The target is a DUF3108 domain-containing protein from Bdellovibrionales: MGVERLTWQVGDSANYNVNMGFIQGTMEMVVASVGADGIWMHQNVDLGFAGKQEIKTLIDAETGAIKKMIVNGKEEQVPDQNIEVISTNQEQVTVPAGTFDSMHVVAREQGKSEDINIWANPLVVPMSGMLKQVAPGPMGEITIECTAFHRN

We start from this antibody Fv, numbered sequentially along each chain: VH: QVQLVQSGAEVKKPGASVKLSCKASGFTSTREYISWVRQAPGQGLEWMGEINPKYGTTNYAQKFQGRVTITADTSTSTAYMELSSLRSEDTAVYYCARSELFTVPGFHILLRLGFDSWGQGTLVTVSS VL: DIQMTQSPSSLSASVGDKVTITCHASQGIKSKLAWYQQKPGKAPKPLIYAASYLVSGVPSRFSGGGSGADYTLTISSLQPEDFATYYCQQNDLSSWTFGQGTKVEIK

Backbone model:
């Protein structure tokens, strides 16, 4: 894992439903460019009445780390999340895009007591492979589910 | 629950500076911000600026740009606000307040909701 | 800068009355709005985030609504402990702006 260069391709995409309590929104992610500086990902988030965000991230192709983040045209500090993996398990997950084999990861932010649940399969969904996430949020539980994806 | 405890009342003369402190029970996240908000007698709330204590980055309201300096010391979990060139109009209760930048892990959706904890306030009186 | 204007600046009401306070933004703010309650000599406390999300522990008689540039705080049945000044607050990622406040007095 850790020494392999990311092989994401321009046009790789994944789309999601985002539920944040009473807010129901969507998110579209796409690899916009691949170059010497890394991989630019574009992410369009529509939270309905809570607004829209255009997020661009520059990803280090060797490490997967975020080097730069631009939100609505303004460079922002990349947030540190300090996530600890608690457990992993293989299981199937059903999302609007279909039913897939997944790695179910239970994680927790350092200093917090609530779990983050992630279902991923990078062999299926491009980029990080995210199929589903359930996490605590400031307005209740957040659920993100893949609705579509495309691998070039 | 984060608790914010502020320094005691100050009496200053015009032209002086004042530096107030706001001690938190801890700064546990790189997504936490401490804001300073003031309230002149009989008046409303006025946001002055903020700091992210872990990164040291600041944002100031345009009205206070050049007069306010906000700093933090993570080893003592304390934020500071210094206001220079004081005038009688700066007589107010000064609050510190906490907010959190929420982000969805792996997707970096950014959301700020508001101030979830407030200090007790510090009266600053500017008089000759 | 976004300007926030509250209406009315003050009101008197009786226990049990329905009270509505409005907040007008100088441009659309997409529900990026909070409401706070402040009692004399005390720090403000949050009531509502995101225009309509009731903060945990706040009584259900408080509710928020609106969209675009126009928002409301409603107290469905005013109680004696609701005597206070109420502030709306908008945010973006790097700044905050308060309305001028609405004082609610018990008649």
């Amino acid at each position: 894992m850790g020494v392999e260069r990311l092989t994401w391709q321009v046009g790789d995409s994944a789309n999601y439903n985002v539920n944040m309590g009473f807010i129901q929104g969507t998110m579209e992610m796409v690899v916009a460019s691949v170059g010497a500086d890394g991989i630019w990902m574009h992410q369009n988030v529509d939270l309905g009445f809570a607004g829209k965000q255009e997020i661009k991230t520059l990803i280090d192709a060797e490490t997967g780390a975020i080097k730069k983040m631009i939100v609505n045209g303004k460079e922002e500090q990349v947030p540190d999340q300090n996530i600890e993996v608690i457990s992993t398990n293989q299981e199937q997950v059903t999302v609007p895009a279909g039913t897939f084999d997944s790695m179910h990861v239970v994680a927790r932010e350092q200093g917090k007591s609530e779990d983050i649940n992630i279902w991923a399969n990078p062999l299926v969904v491009p980029m990080s492979g995210m199929l589903k996430q359930v996490a605590p949020g400031p307005m209740g539980e957040i659920t993100i589910e893949c609705t579509a994806f495309h691998r070039n | 629950q984060v608790q914010l405890v502020q320094s005691g009342a100050e009496v200053k003369k015009p032209g002086a500076s004042v530096k107030l402190s706001c001690k938190a029970s801890g700064f546990t996240s790189t997504r936490e911000y401490i804001s300073w908000v003031r309230q002149a007698p009989g008046q409303g709330l006025e946001w002055m600026g903020e700091i992210n204590p872990k990164y040291g980055t600041t944002n100031y309201a345009q009205k206070f740009q050049g007069r306010v300096t906000i700093t933090a010391d993570t080893s003592t979990s304390t934020a500071y606000m210094e206001l220079s060139s004081l005038r009688s109009e700066d007589t107010a209760v000064y609050y510190c307040a906490r907010s959190e930048l929420f982000t969805v892990p792996g997707f970096h959706i950014l959301l700020r909701l508001g101030f979830d904890s407030w200090g007790q306030g510090t009266l600053v009186t500017v008089s000759s | 800068d976004i300007q926030m204007t509250q209406s009315p600046s003050s009101l008197s009401a009786s226990v049990g009355d329905k009270v509505t306070i409005t907040c007008h933004a100088s441009q659309g703010i997409k529900s990026k709005l909070a409401w706070y309650q402040q009692k004399p000599g005390k720090a403000p406390k949050p009531l509502i985030y995101a225009a309509s999300y009731l903060v945990s522990g706040v009584p259900s008689r408080f509710s928020g609504g609106g969209s675009g540039a126009d928002y409301t705080l409603t107290i469905s049945s005013l109680q004696p402990e609701d005597f206070a000044t109420y502030y709306c607050q908008q945010n973006d990622l790097s700044s905050w702006t308060f309305g001028q406040g609405t004082k609610v007095e018990i008649k």

Nothing here is measured in a lab: structures and outcomes alike are computed predictions.

Our first step pairs heavy-chain R31->S with P105->F, and in the prediction these changes seem to hurt. R31 ordinarily makes a salt bridge with target E109 and a hydrogen bond to the target's D80 backbone, while the backbone of P105 bonds to target Q133. The variant cannot be placed reliably, and neither change can be singled out. We stay with the starting design.

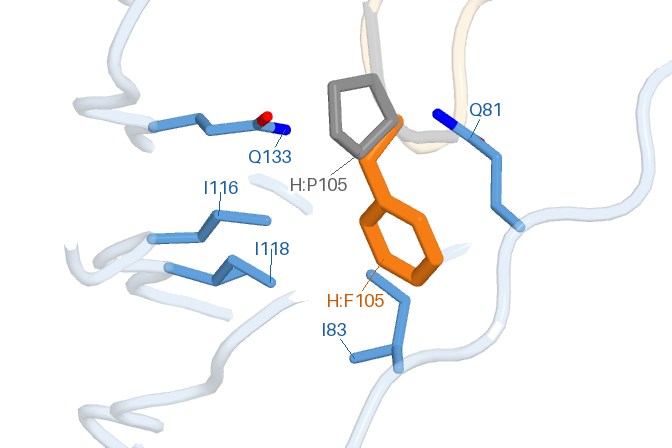
Heavy-chain P105->F near target Q81, I116 and Q133, with the old side chain gray, the new one orange and target residues blue. Dashes in these pictures mark polar contacts in a single prediction; the description keeps to bonds found in a majority of the models.

Next, the predicted effect of heavy-chain L111->Y on binding is favorable. In CDR-H3, the leucine rests against target M20. Tyrosine keeps that contact and also reaches target P138, while heavy-chain V104 picks up target I142. Aromatic rings pack well against proline, which may explain the gain. This becomes the running best.

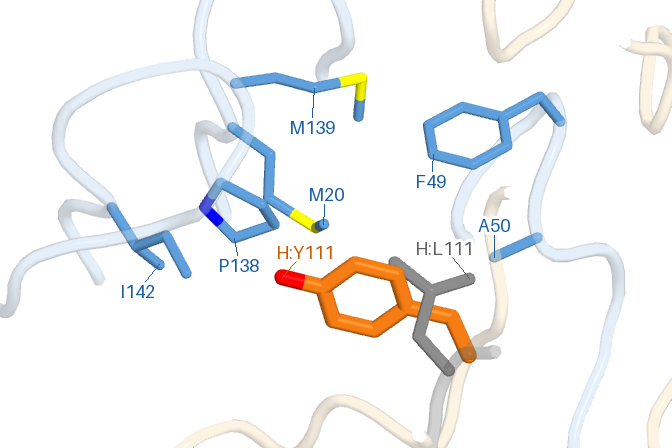
Heavy-chain L111->Y beside target M20, P138 and I142.

The variant with heavy-chain Y111->K and light-chain Y53->F is one to drop, predicted to bind far worse. The first tyrosine lies on target M20 and P138, the second on target F22 and M139. No dependable structure emerges. A charge on that nonpolar surface is a plausible cause, though we cannot separate the two changes.

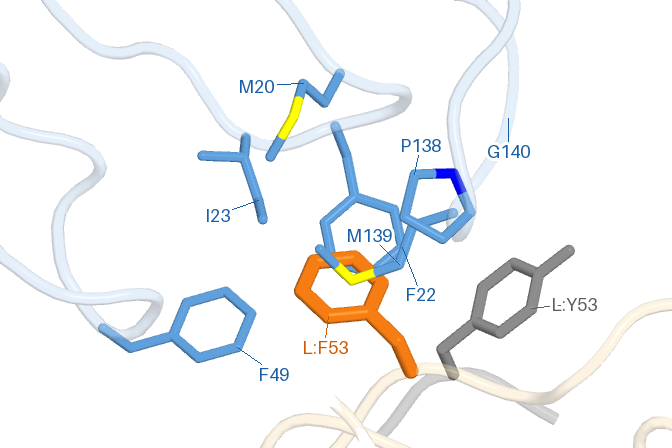
Light-chain Y53->F near target F22, P138 and M139.

When heavy-chain T103->I, P105->I and I109->M are introduced with light-chain S31->R, the modelled complex is much weaker. Beforehand, those heavy-chain residues meet target Q81, Q133, V45 and L47, and the serine touches target F49. Where their replacements sit is uncertain, so the contacts cannot explain the loss.

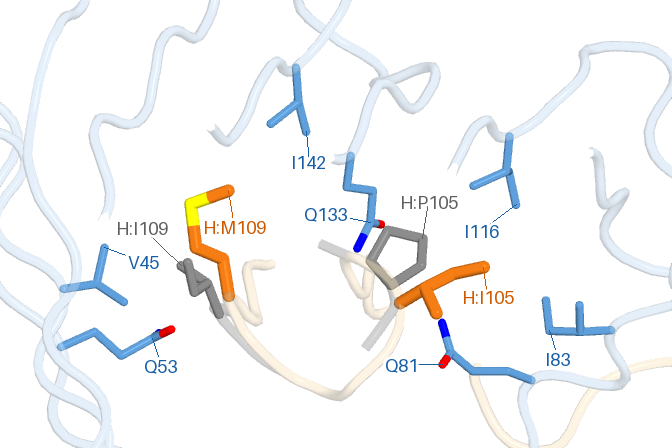
Heavy-chain I109->M and P105->I among target V45, Q81, I116 and Q133.

Provided heavy-chain H108->Y and light-chain K30->D are present, the binder's hold is expected to tighten greatly. The tyrosine keeps the histidine's contacts with target I66 and M69 and adds target P79. In CDR-L1, the lysine only grazes the target, whereas the shorter aspartate settles against its A50 and G51. Either improvement in fit could matter, and both changes join the running best.

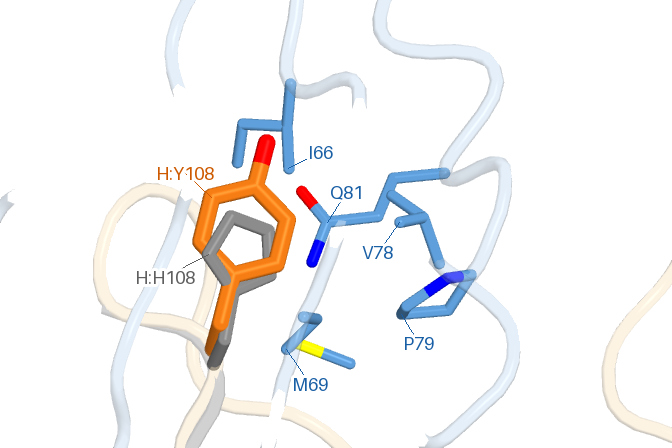
Heavy-chain H108->Y beside target I66, M69 and P79.

Now take heavy-chain S29->G, T103->P, I109->V and Y111->T, which together seem to hurt predicted binding badly. S29 has no lasting contact, but T103 hydrogen-bonds to target Q81, I109 meets target V45, and Y111 covers target M20 and P138. Trimming side chains may leave gaps, although we have no trustworthy structure in which to check.

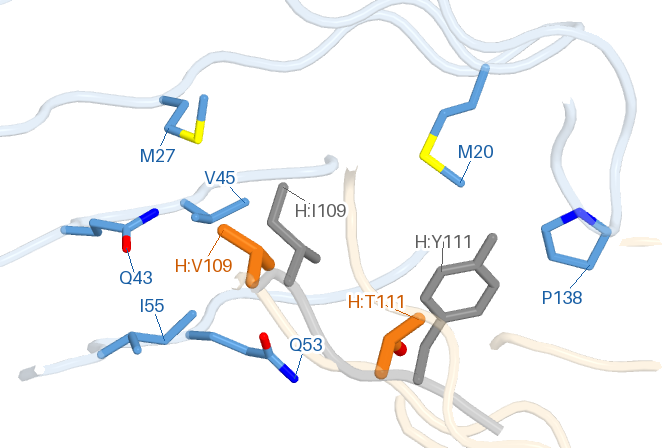
Heavy-chain I109->V and Y111->T near target M20, V45 and P138.

The computed effect of light-chain L93->D on binding is detrimental. This CDR-L3 leucine leans on target V71 and E76, and the aspartate holds on to neither. Probably we lose nonpolar packing while bringing a negative charge toward an acidic neighbor.

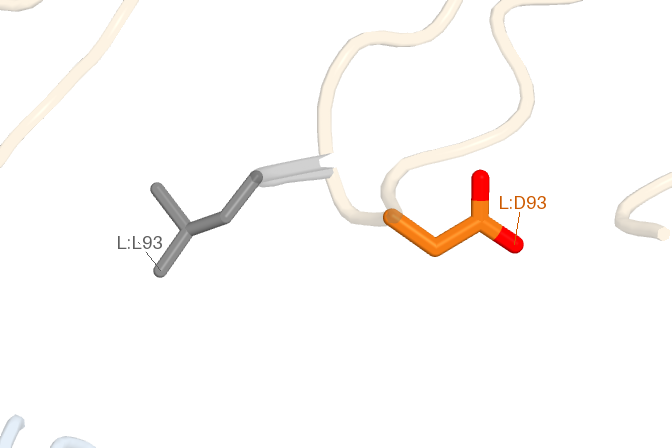
Light-chain L93->D, with the old binder laid onto the new pose and no target residue close enough to draw.

The variant combining heavy-chain T103->I and Y108->N with light-chain S52->L and V55->P is a keeper, predicted to bind better. I103 gives up the hydrogen bond to target Q81 but packs against both that residue and target P79. L52 covers target F22 and F49, where serine only brushes F22. N108 retains just target M69, and light-chain position 55 makes no stable contact either way. The added nonpolar packing may outweigh what the tyrosine offers, but no change is isolated. All four enter the running best.

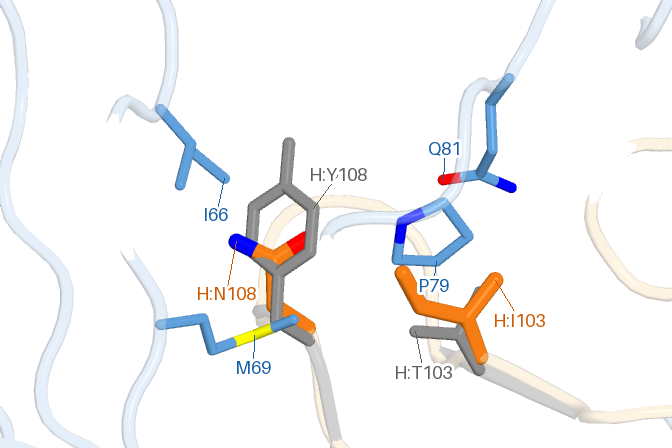
Heavy-chain Y108->N and T103->I with target I66, M69, P79 and Q81.

When we introduce heavy-chain V104->R and I109->D with light-chain D30->G and Y53->K, the predicted complex is far weaker. In the running best, V104 touches target I142, I109 target V45 and I55, D30 target A50 and G51, and Y53 target F22 and M139. The variant finds no convincing placement, plausibly because three charges land on hydrophobic patches, where shedding water is costly for them.

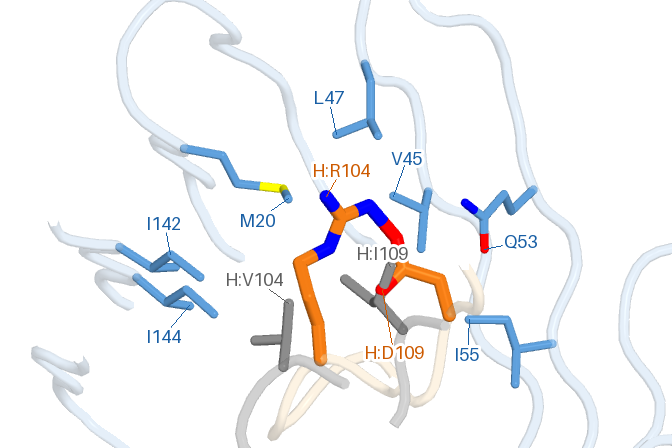
Heavy-chain V104->R and I109->D, laid onto the earlier design's pose, near target V45, I55 and I142.

With heavy-chain L113->R and light-chain D30->E present, the binder's hold is expected to loosen. Arginine stays on target P138 and adds a hydrogen bond to its backbone, but loses the leucine's contact with target M139. Glutamate keeps target G51 and lets go of target A50. Elsewhere, heavy-chain E100 gains a salt bridge to target K112, while heavy-chain R31 loses its bond to target D80. The new polar contacts apparently do not repay the losses.

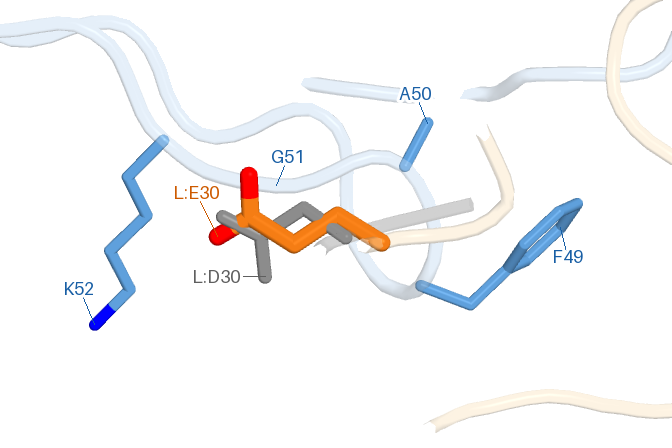
Light-chain D30->E alongside target F49, A50, G51 and K52.

Our next step, heavy-chain L110->K with light-chain L93->A, seems to hurt the modelled binding severely. Lysine forms a salt bridge with target E76 and a hydrogen bond to the target's Q77 backbone, but leaves target M69. Alanine loses the leucine's grip on target V71 and E76. Either change could be responsible, but notice that a new salt bridge does not guarantee a better prediction.

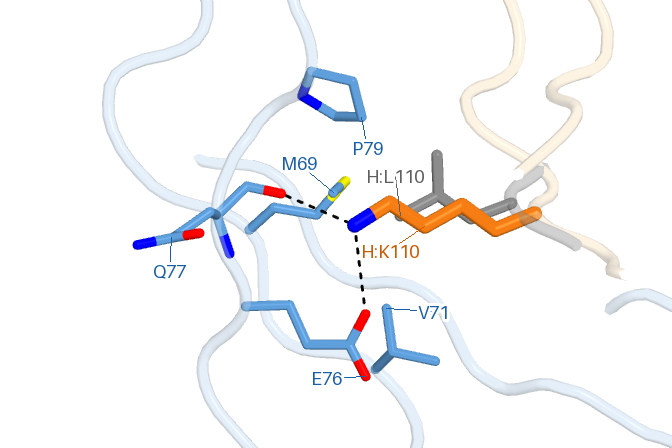
Heavy-chain L110->K among target M69, E76, Q77 and P79.

The predicted effect of light-chain Y53->P is strongly detrimental. The CDR-L2 tyrosine lies against target F22 and M139, while proline makes no sustained contact. CDR-H3 contacts shift too, with heavy-chain Y111 losing target P138. This change comes alone, so the position matters, whether through the missing ring or through proline's constraint on the backbone.

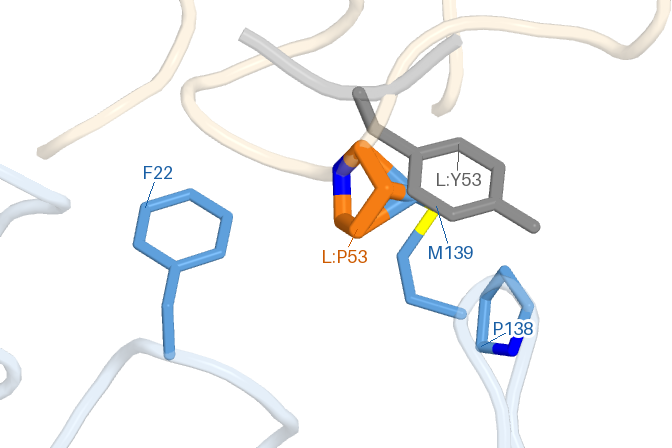
Light-chain Y53->P near target F22, P138 and M139.

The variant carrying heavy-chain Y55->L, I103->Y, G106->S and N108->E is one to discard, with worse computed binding. In CDR-H2, Y55 packs against target Q77 and hydrogen-bonds to the target's V78 backbone, while leucine merely skims Q77. Y103 keeps the same partners, S106 makes only glancing contact, and E108 adds target T57 and I66. The lost tyrosine contacts, or a charge beside nonpolar residues, could account for the result.

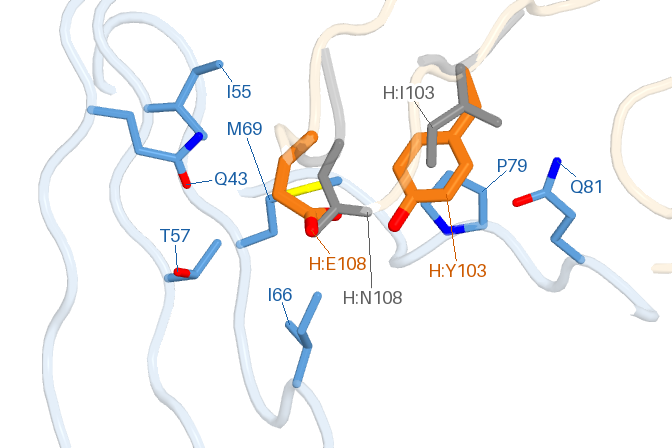
Heavy-chain N108->E and I103->Y with target T57, I66, M69, P79 and Q81.

When heavy-chain T57->S, N108->G and Y111->L come in with light-chain S31->Y, the modelled complex is much weaker. Position 57 stays marginal, and the new tyrosine adds target A50 to the contact with target F49. But glycine scarcely reaches target M69, leucine gives up target P138, and the backbone of heavy-chain F107 loses its bond to target Q43. This agrees with the earlier preference for tyrosine at 111, though the other changes may contribute.

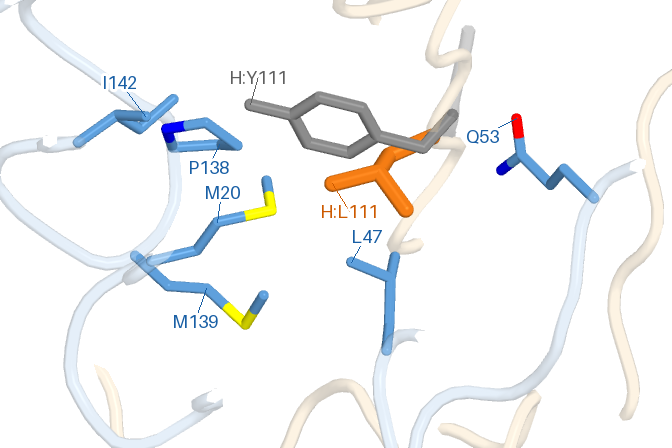
Heavy-chain Y111->L beside target M20, P138 and M139.

Provided heavy-chain R31->L, I103->H and Y111->T are present along with light-chain Y53->W, the hold is predicted to loosen sharply. Tryptophan keeps target F22 and M139, and histidine adds a hydrogen bond to target Q81. However, L31 loses the arginine's links to target E109 and D80, and T111 leaves target M20 and P138. Those losses are the likeliest causes, although neither is tested alone.

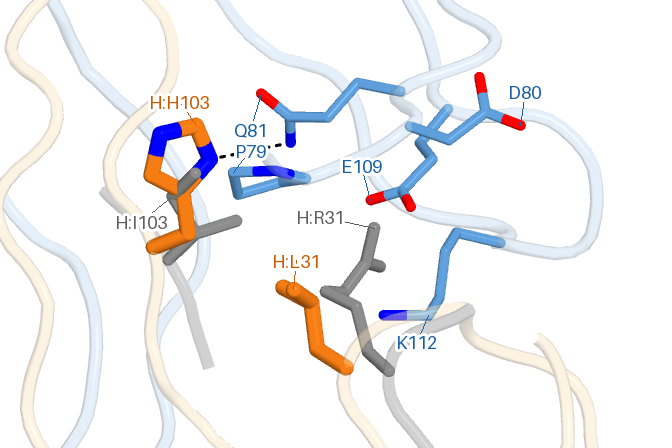
Heavy-chain R31->L and I103->H near target P79, D80, Q81 and E109.

The heavy-chain R31->K change seems to do essentially nothing to predicted binding. In CDR-H1, lysine preserves the packing on target P79 and the salt bridge with target E109, but drops the hydrogen bond to target D80. It also avoids the arginine's close approach to positively charged target K112, so the effects may cancel. The running best keeps its arginine.

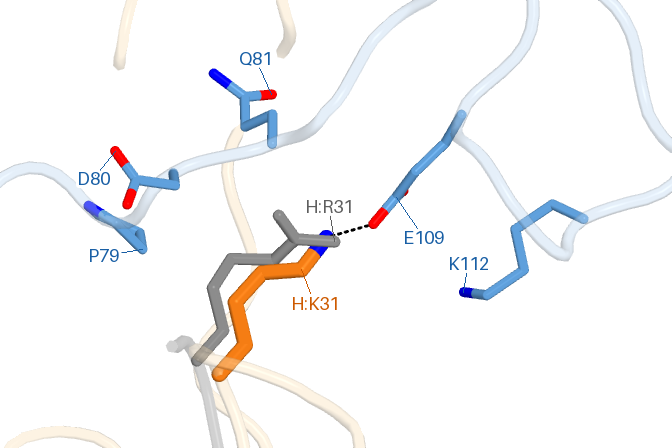
Heavy-chain R31->K with target P79, D80, E109 and K112.

The best design overall therefore carries heavy-chain T103->I, H108->N and L111->Y, with light-chain K30->D, S52->L and V55->P. Its interface is modelled with confidence, and it is predicted to bind far better than the starting design.

Here is its sequence: VH: QVQLVQSGAEVKKPGASVKLSCKASGFTSTREYISWVRQAPGQGLEWMGEINPKYGTTNYAQKFQGRVTITADTSTSTAYMELSSLRSEDTAVYYCARSELFIVPGFNILYRLGFDSWGQGTLVTVSS VL: DIQMTQSPSSLSASVGDKVTITCHASQGIDSKLAWYQQKPGKAPKPLIYAALYLPSGVPSRFSGGGSGADYTLTISSLQPEDFATYYCQQNDLSSWTFGQGTKVEIK

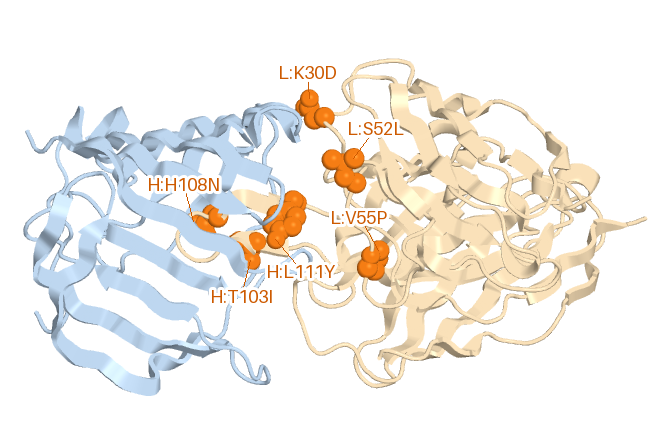
The whole final complex, with the target pale blue, the binder pale orange and side chains that differ from the start as orange spheres.

So what does this target want? The predictions favor a largely hydrophobic CDR-H3. Heavy-chain F107, which we never vary, nestles among target Y16, M27, M29, M130 and I144. Around it, heavy-chain V104 meets target I142, I109 meets target V45 and I55, L110 meets target M69, and L113 meets target P138 and M139. The clearest single gain is tyrosine at heavy-chain 111, spanning target M20 and P138. Heavy-chain I103 and N108 have support only as part of a combination.

On the light chain, the predictions favor tyrosine at 53 against target F22 and M139, and leucine at 93 against target V71 and E76. Light-chain D30 and L52 add packing around target F49 to G51, again with shared credit. Among the polar contacts, either arginine or lysine at heavy-chain 31 pairs with target E109, and heavy-chain Y55 bonds to the target's V78 backbone.

The predictions disfavor proline at light-chain 53 and aspartate at light-chain 93. They also go against combinations that shrink heavy-chain Y111 or put charges in place of the hydrophobic contacts, even when a new salt bridge or hydrogen bond appears.